Interviewer: The target is a CHAP domain-containing protein from Acidocella: MAHFDKDKFAEYITAHVSKQRFGEGRCAHYVRMALAAAGMRPVTWPEPARLWGGTLLALGFIPVPAPNYVPQKGDIVVIQPVKAGEAGHIEGYNGKNWVSDFVQDDFWPSHMYAKAKPGFVVYRRAD

The starting binder is a nanobody: QVQLVESGGSLVQPGGSLRLSCAASGRTSDIEFMGWFRQAPGKEREFVAAIDRGTDIINYADSAKGRFTLSRDNTKNTVYLQMNSLKPDDTAVYYCAALSLRPRGGGPSYDLYWGQGTQVTVSS

Predicted starting complex, target first:
């Protein structure tokens, strides 16, 4: 079936970031474009990042068990919003950094996220 | 803790239909989504269908679209998979899955629960 090109995903998402920080709402667009470049085209997708779990499942990603998690190239994380009703966050691992609409310095995309540490799910496709 | 019990797996002929059920019990209020995966002999487990509890959005794998319908009981934590036009390639153990999102500081904050599985065999 469709193949997930993890190298292309990592190259694309890293190459198409903005120098300016952009928060919630735009991250899903960047992850979606990188998925498409890597051969993973969803038929439909939700606007807010927080709802992307089902879309990733439909693309053949599976939640990774939480204990002893070690990031791998192509992993995608859906993070719940700091405040209820906000978009949340989605990011992909390029082998070195978590990347959304910018290359992140750490797992959490901002001070607010690092402080609140909202819930998240890690998704992986075994290709 | 969430417990999942599947039922409805059987032997059927090609073109037949089956309805699978999965009942969740325990701490079900934190469940983010419920759905079905399957595993055929010698293959990796694959996604079939899932429903998001917050939005009732349903996602289907390509292999399920048009033939399978996921639904749920609004007042109970039970999901159903109606499988029509079954093919030999649908032969697998079908697993119910539930993902619950529970707050905890500093790490991954979800649990993935699996049922025991129910066998579906499509053979002439």
């Amino acid at each position: 079936m469709a193949h997930f090109d993890k190298d292309k995903f990592a190259e694309y998402i890293t190459a198409h970031v903005s120098k300016q920080r952009f928060g919630e709402g735009r991250c899903a667009h960047y992850v979606r474009m990188a998925l498409a470049a890597a051969g993973m085209r969803p038929v439909t997708w939700p606007e807010p990042a927080r709802l992307w779990g089902g879309t990733l499942l439909a693309l053949g990603f599976i939640p990774v068990p939480a204990p002893n998690y070690v990031p791998q190239k192509g992993d995608i994380v859906v993070i719940q919003p700091v405040k209820a009703g906000e978009a949340g966050h989605i990011e992909g691992y390029n082998g070195k950094n978590w990347v959304s609409d910018f290359v992140q310095d750490d797992f959490w995309p901002s001070h607010m996220y690092a402080k609140a540490k909202p819930g998240f799910v890690v998704y992986r496709r075994a290709d | 803790q969430v417990q999942l019990v599947e039922s409805g797996g059987s032997l059927v002929q090609p073109g037949g239909s089956l309805r699978l059920s999965c009942a969740a019990s325990g701490r079900t209020s934190d469940i983010e989504f419920m759905g079905w995966f399957r595993q055929a002999p010698g293959k990796e487990r694959e996604f079939v269908a899932a429903i998001d509890r917050g939005t009732d959005i349903i996602n289907y794998a390509d292999s399920a679209k048009g033939r399978f319908t996921l639904s749920r009981d609004n007042t109970k934590n039970t999901v159903y998979l109606q499988m029509n036009s079954l093919k030999p390639d649908d032969t697998a153990v079908y697993y119910c899955a539930a993902l619950s999102l529970r707050p905890r500081g500093g790490g991954p904050s979800y649990d993935l629960y699996w049922g025991q599985g129910t066998q579906v065999t499509v053979s002439s």

With residues numbered sequentially along each chain, where do they meet?

Designer: On a largely hydrophobic target surface spanning helical residues such as Leu57, the loop around Pro63, and the strand from Phe120 to Tyr123. The binder's CDR3 loop supplies most contacts, helped by CDR2 and the framework. Nothing here is assayed: structures and effects on binding are all model predictions. Each mutant is compared with the template, the best design so far.

Interviewer: How would binding shift with glutamate in place of the binder's Phe33?

Designer: It would likely weaken sharply. This CDR1 ring only grazes the target's Tyr123, yet the mutant has no reliable bound arrangement. A charge may be costly in these greasy surroundings.

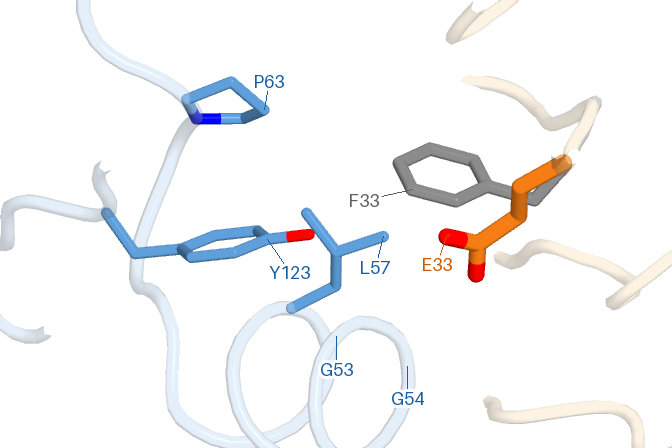
Glutamate in place of Phe33, overlaid on the earlier pose near target Leu57 and Tyr123, with the old side chain gray, the new orange and target residues blue. These views use one predicted model apiece and draw its polar contacts as dashes; the text follows the consensus of the predictions, so the two can differ.

Interviewer: What is the expected effect of aspartate in place of Thr55, leucine in place of Ser109 and glycine in place of Tyr110?

Designer: Diminished binding. In CDR2, Asp55 gains a salt bridge to the target's Arg50. But in CDR3, Ser109 loses its hydrogen bond to the target's Phe120 backbone, and Tyr110 its backbone bond to Val64 and packing against Val64, Phe120 and Val121. The binder's Leu101 also loses contacts. Together, these losses seem to outweigh the bridge.

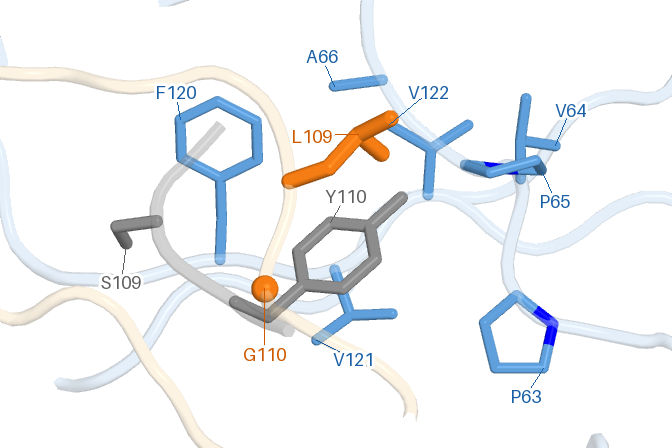
Glycine in place of Tyr110 and leucine in place of Ser109, near target Val64, Phe120 and Val121.

Interviewer: Would you keep or drop asparagine in place of Gly107?

Designer: Keep it; predicted binding improves. Both residues merely brush the target's Phe120, but the binder's Arg104 now rests against target Pro118. Replacing a flexible glycine may help settle CDR3. This becomes the template.

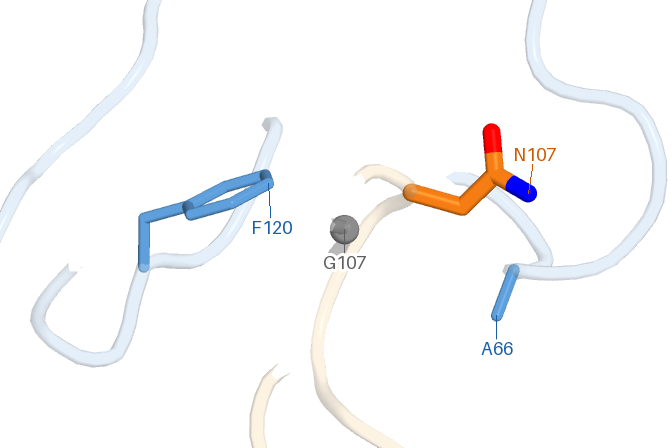
Asparagine in place of Gly107, near target Ala66 and Phe120.

Interviewer: Does phenylalanine in place of Leu101 leave affinity intact?

Designer: No, predicted affinity drops steeply. This CDR3 leucine lies against the target's Gly119, and the mutant cannot be placed with confidence. Packing so close to the backbone may leave no room for a rigid ring.

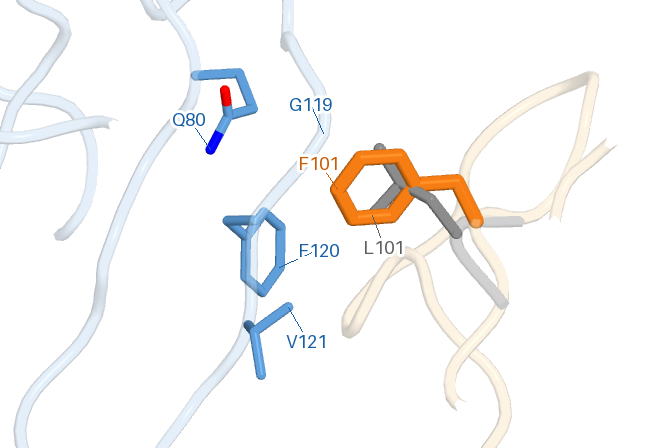
Phenylalanine in place of Leu101, near target Gln80, Gly119 and Phe120.

Interviewer: Up, down or flat for serine in place of Thr55, leucine in place of Asn107 and arginine in place of Tyr110?

Designer: Far down, by prediction, with no dependable pose. In the template, Thr55 contacts the target's Leu51 and Asn107 skims Phe120. Tyr110 covers target Pro63, Val64 and Val121 and hydrogen-bonds to the Val64 and Val122 backbones. Losing that ring is my main suspect, though the replacements come together.

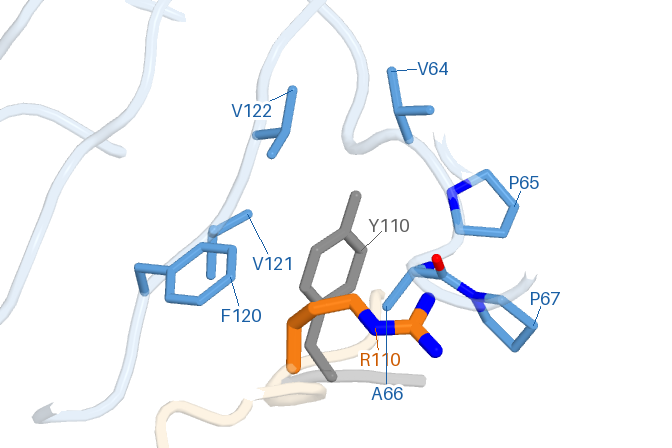
Arginine in place of Tyr110, near target Val64, Val121 and Val122.

Interviewer: Does leucine in place of Asn59 undermine what the template does well?

Designer: Yes, modelled binding suffers badly. This CDR2 asparagine sits against the target's helix at Gly54, and with leucine the docking becomes uncertain. The spot may need a compact polar group, but that contact alone doesn't explain such a loss.

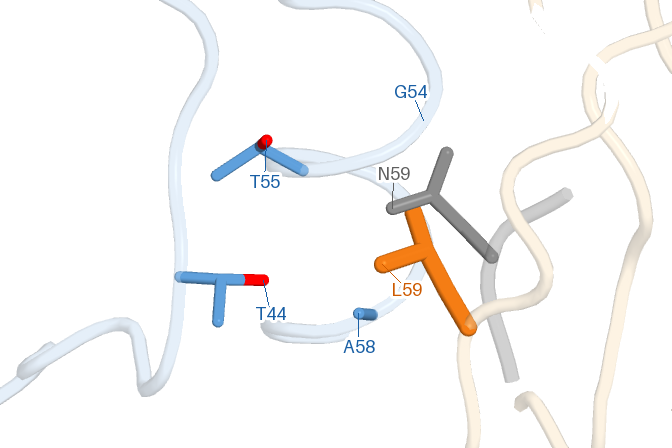
Leucine in place of Asn59, near target Gly54, Thr55 and Ala58.

Interviewer: How would binding shift with leucine in place of Tyr110 alone?

Designer: It would probably weaken greatly, and no convincing complex emerges. Leucine is hydrophobic, but has neither a flat face for the target's Pro63 and Val121 nor a side-chain group that can hydrogen-bond. Greasiness alone seems insufficient.

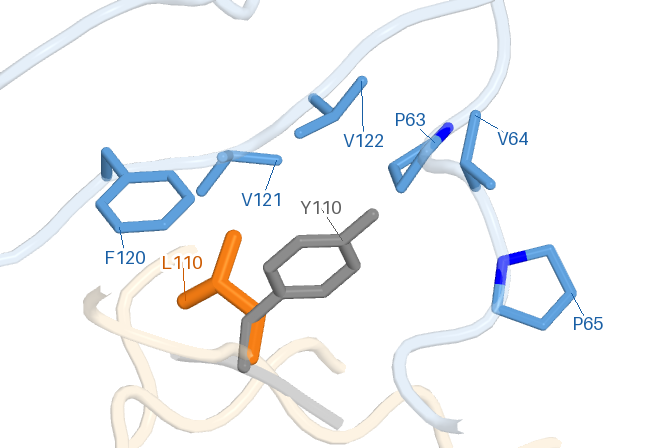
Leucine in place of Tyr110, overlaid on the earlier pose near target Pro63, Val64 and Val121.

Interviewer: What do you expect from threonine in place of Ile57?

Designer: Much weaker predicted binding. This CDR2 isoleucine has only glancing contact with the target's Leu51, which doesn't explain why the mutant lacks a trustworthy pose. Its hydrophobic bulk may support the loop itself.

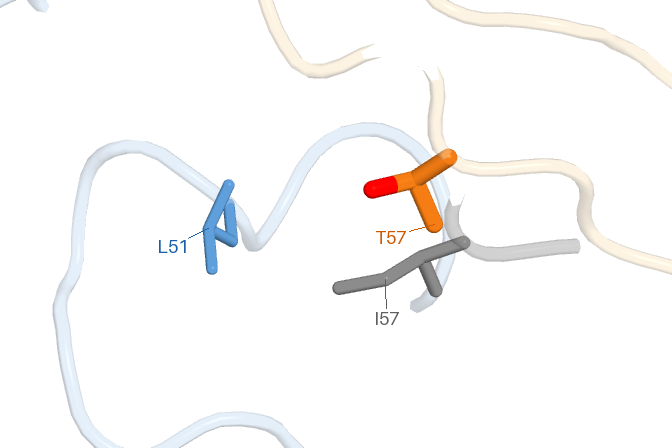
Threonine in place of Ile57, near target Leu51.

Interviewer: Keep or drop lysine in place of Tyr110?

Designer: Drop it; predicted binding falls heavily, and the placement is unreliable. Lysine can donate hydrogen bonds, but it would bring a charge and a flexible chain among the target's valines, where the ring lies flat.

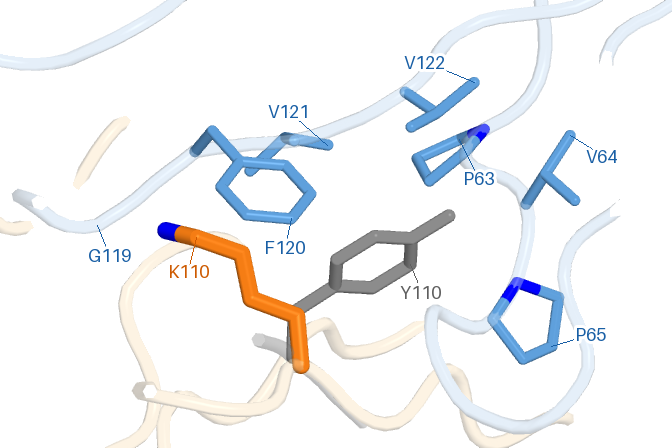
Lysine in place of Tyr110, near target Val64, Val121 and Val122.

Interviewer: Does affinity survive arginine in place of Thr55, phenylalanine in place of Leu99 and leucine in place of Ser109?

Designer: No, computed affinity plunges, with no settled binding mode. In CDR3, Leu99 fits against the target's Pro63 and Val121, where a ring might crowd. Arg55 might repel the target's Arg50, while Ser109 has no lasting contact to lose. I can't single out a cause.

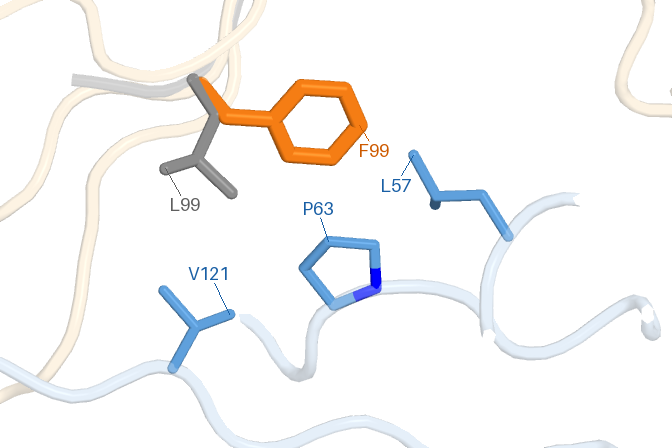
Phenylalanine in place of Leu99, near target Leu57, Pro63 and Val121.

Interviewer: Up, down or flat for lysine in place of Arg104, lysine in place of Pro108 and aspartate in place of Tyr110?

Designer: Steeply down in the model, which finds no credible pose. Arg104's contact with the target's Pro118, Pro108's with Ala66 and Phe120, and Tyr110's whole network are all at stake. Trading two rings for charges probably suits this nonpolar patch poorly.

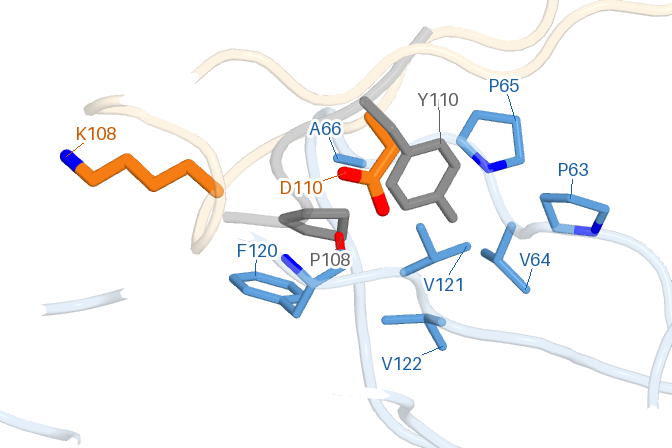
Aspartate in place of Tyr110 and lysine in place of Pro108, near target Val64, Ala66 and Phe120.

Interviewer: Does arginine in place of Leu101 undermine the template?

Designer: Yes, severely, according to the prediction. Leucine's contact with the target's Gly119 gives way to an uncertain pose. Arginine and phenylalanine differ chemically but both outsize leucine, which suggests limited space.

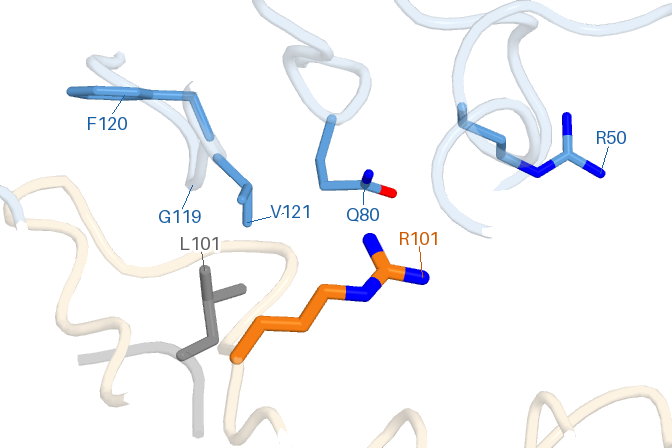
Arginine in place of Leu101, near target Gln80, Gly119 and Phe120.

Interviewer: How would binding shift with valine in place of Thr55?

Designer: It would probably strengthen. Valine swaps a hydroxyl for a methyl beside the target's Leu51. Yet that contact becomes lighter, and the binder's Arg104 leaves target Pro118, so the contacts don't account for the gain. This is the new template.

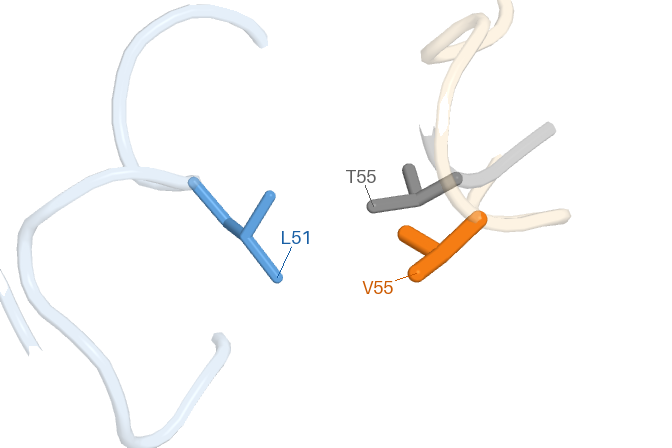
Valine in place of Thr55, near target Leu51.

Interviewer: What is the expected effect of asparagine in place of Asp52?

Designer: Essentially none on predicted binding. In CDR2, aspartate hardly reaches the target's Leu51, whereas asparagine, able to donate a hydrogen bond, nestles against it and bonds to its backbone. An added bond need not bring a net gain, and the template stays.

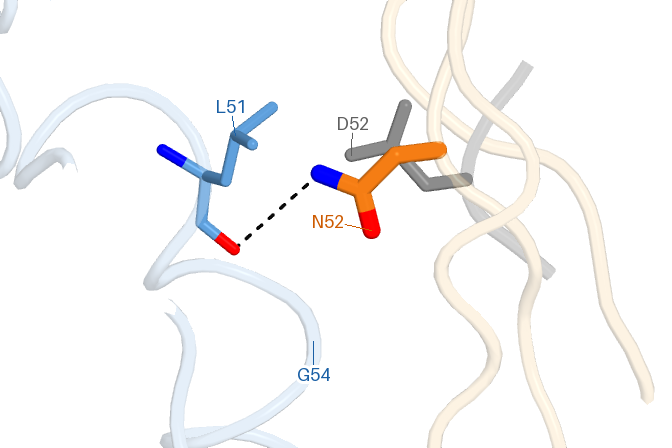
Asparagine in place of Asp52, near target Leu51 and Gly54.

Interviewer: Keep or drop tyrosine in place of Phe33, glycine in place of Ser109 and histidine in place of Tyr110?

Designer: Either way; predicted binding hardly shifts, so the template stands. Phe33 by now rests on the target's Leu57, while Tyr33 hydrogen-bonds to the backbone of target Gly53 and Gly54. His110 keeps the backbone bond to target Val64, trades the one to Val122 for Phe120, and lies against Val121 and Val122. Gly109 makes only faint contact, but the binder's Gly105 reaches target Ala116, and Pro108 meets Trp108 and Lys117 on the target. Another hydrogen-bonding aromatic ring seems workable at 110, at least in this company.

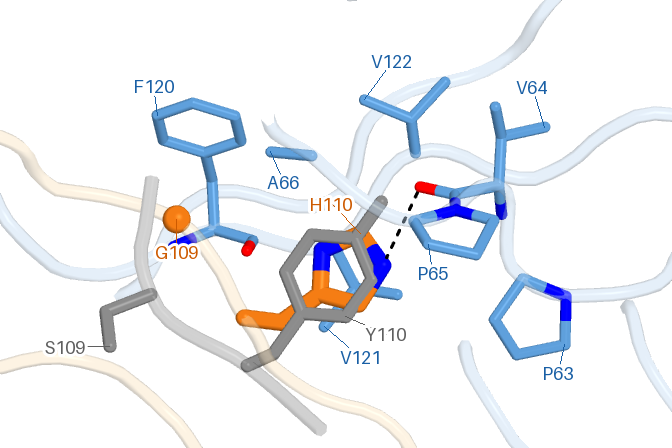
Histidine in place of Tyr110 and glycine in place of Ser109, near target Val64, Phe120 and Val122.

Interviewer: Is affinity intact with glutamate in place of the binder's Gly54, serine in place of Val55 and glycine in place of Ser109?

Designer: Predicted affinity actually increases, making this the template. Gly54 has no persistent contact, but Glu54 forms a salt bridge with the target's Arg50, and Ser55 sits more closely against Leu51. Gly109 just skims target Phe120, while the binder's Arg104 and Gly105 hydrogen-bond to the backbone of target Pro81 and Ala116, and Pro108 meets Lys117. Charge pairing and a more pliable CDR3 may both help, but neither is isolated.

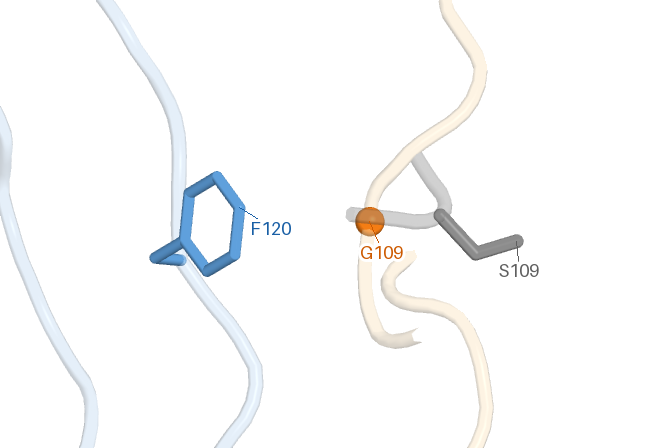
Glycine in place of Ser109, near target Phe120.

Interviewer: Which design comes out best overall?

Designer: That last mutant, carrying Glu54, Ser55, Asn107 and Gly109. It is predicted to bind far better than the start, with a confidently modelled interface. Its sequence is: QVQLVESGGSLVQPGGSLRLSCAASGRTSDIEFMGWFRQAPGKEREFVAAIDRESDIINYADSAKGRFTLSRDNTKNTVYLQMNSLKPDDTAVYYCAALSLRPRGGNPGYDLYWGQGTQVTVSS

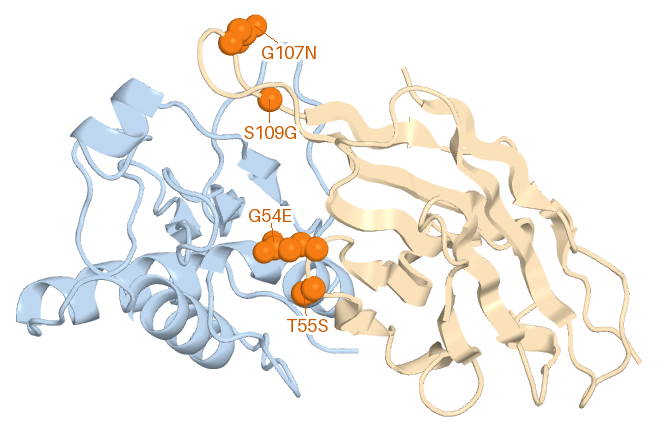
The final complex, with the target pale blue, the binder pale orange and side chains that differ from the start as orange spheres.

Interviewer: What does this target want from a binder?

Designer: The predictions favor a hydrophobic center with polar contacts around it. At binder position 110, they favor an aromatic ring that can hydrogen-bond, covering the target's Phe120 to Val122 and reaching the Val64 backbone. Around it, the best design retains Leu99 and Leu112 against target Pro63, Leu101 against Gly119, and Pro108 against Phe120. Its Phe33 and Phe47 cover target Leu57, Asn59 meets the helix, and Ile57 stays despite little direct contact.

At the edges, they favor a combination: an acidic residue at binder position 54 facing target Arg50, a small residue at 55, and Asn107 and Gly109 in a CDR3 whose Arg104 and Gly105 reach the target's backbone. They disfavor charged or aliphatic side chains at binder position 110, extra bulk at 101, glutamate at 33, threonine at 57 and leucine at 59. A new salt bridge at the edge seems unlikely to repay lost packing at the center.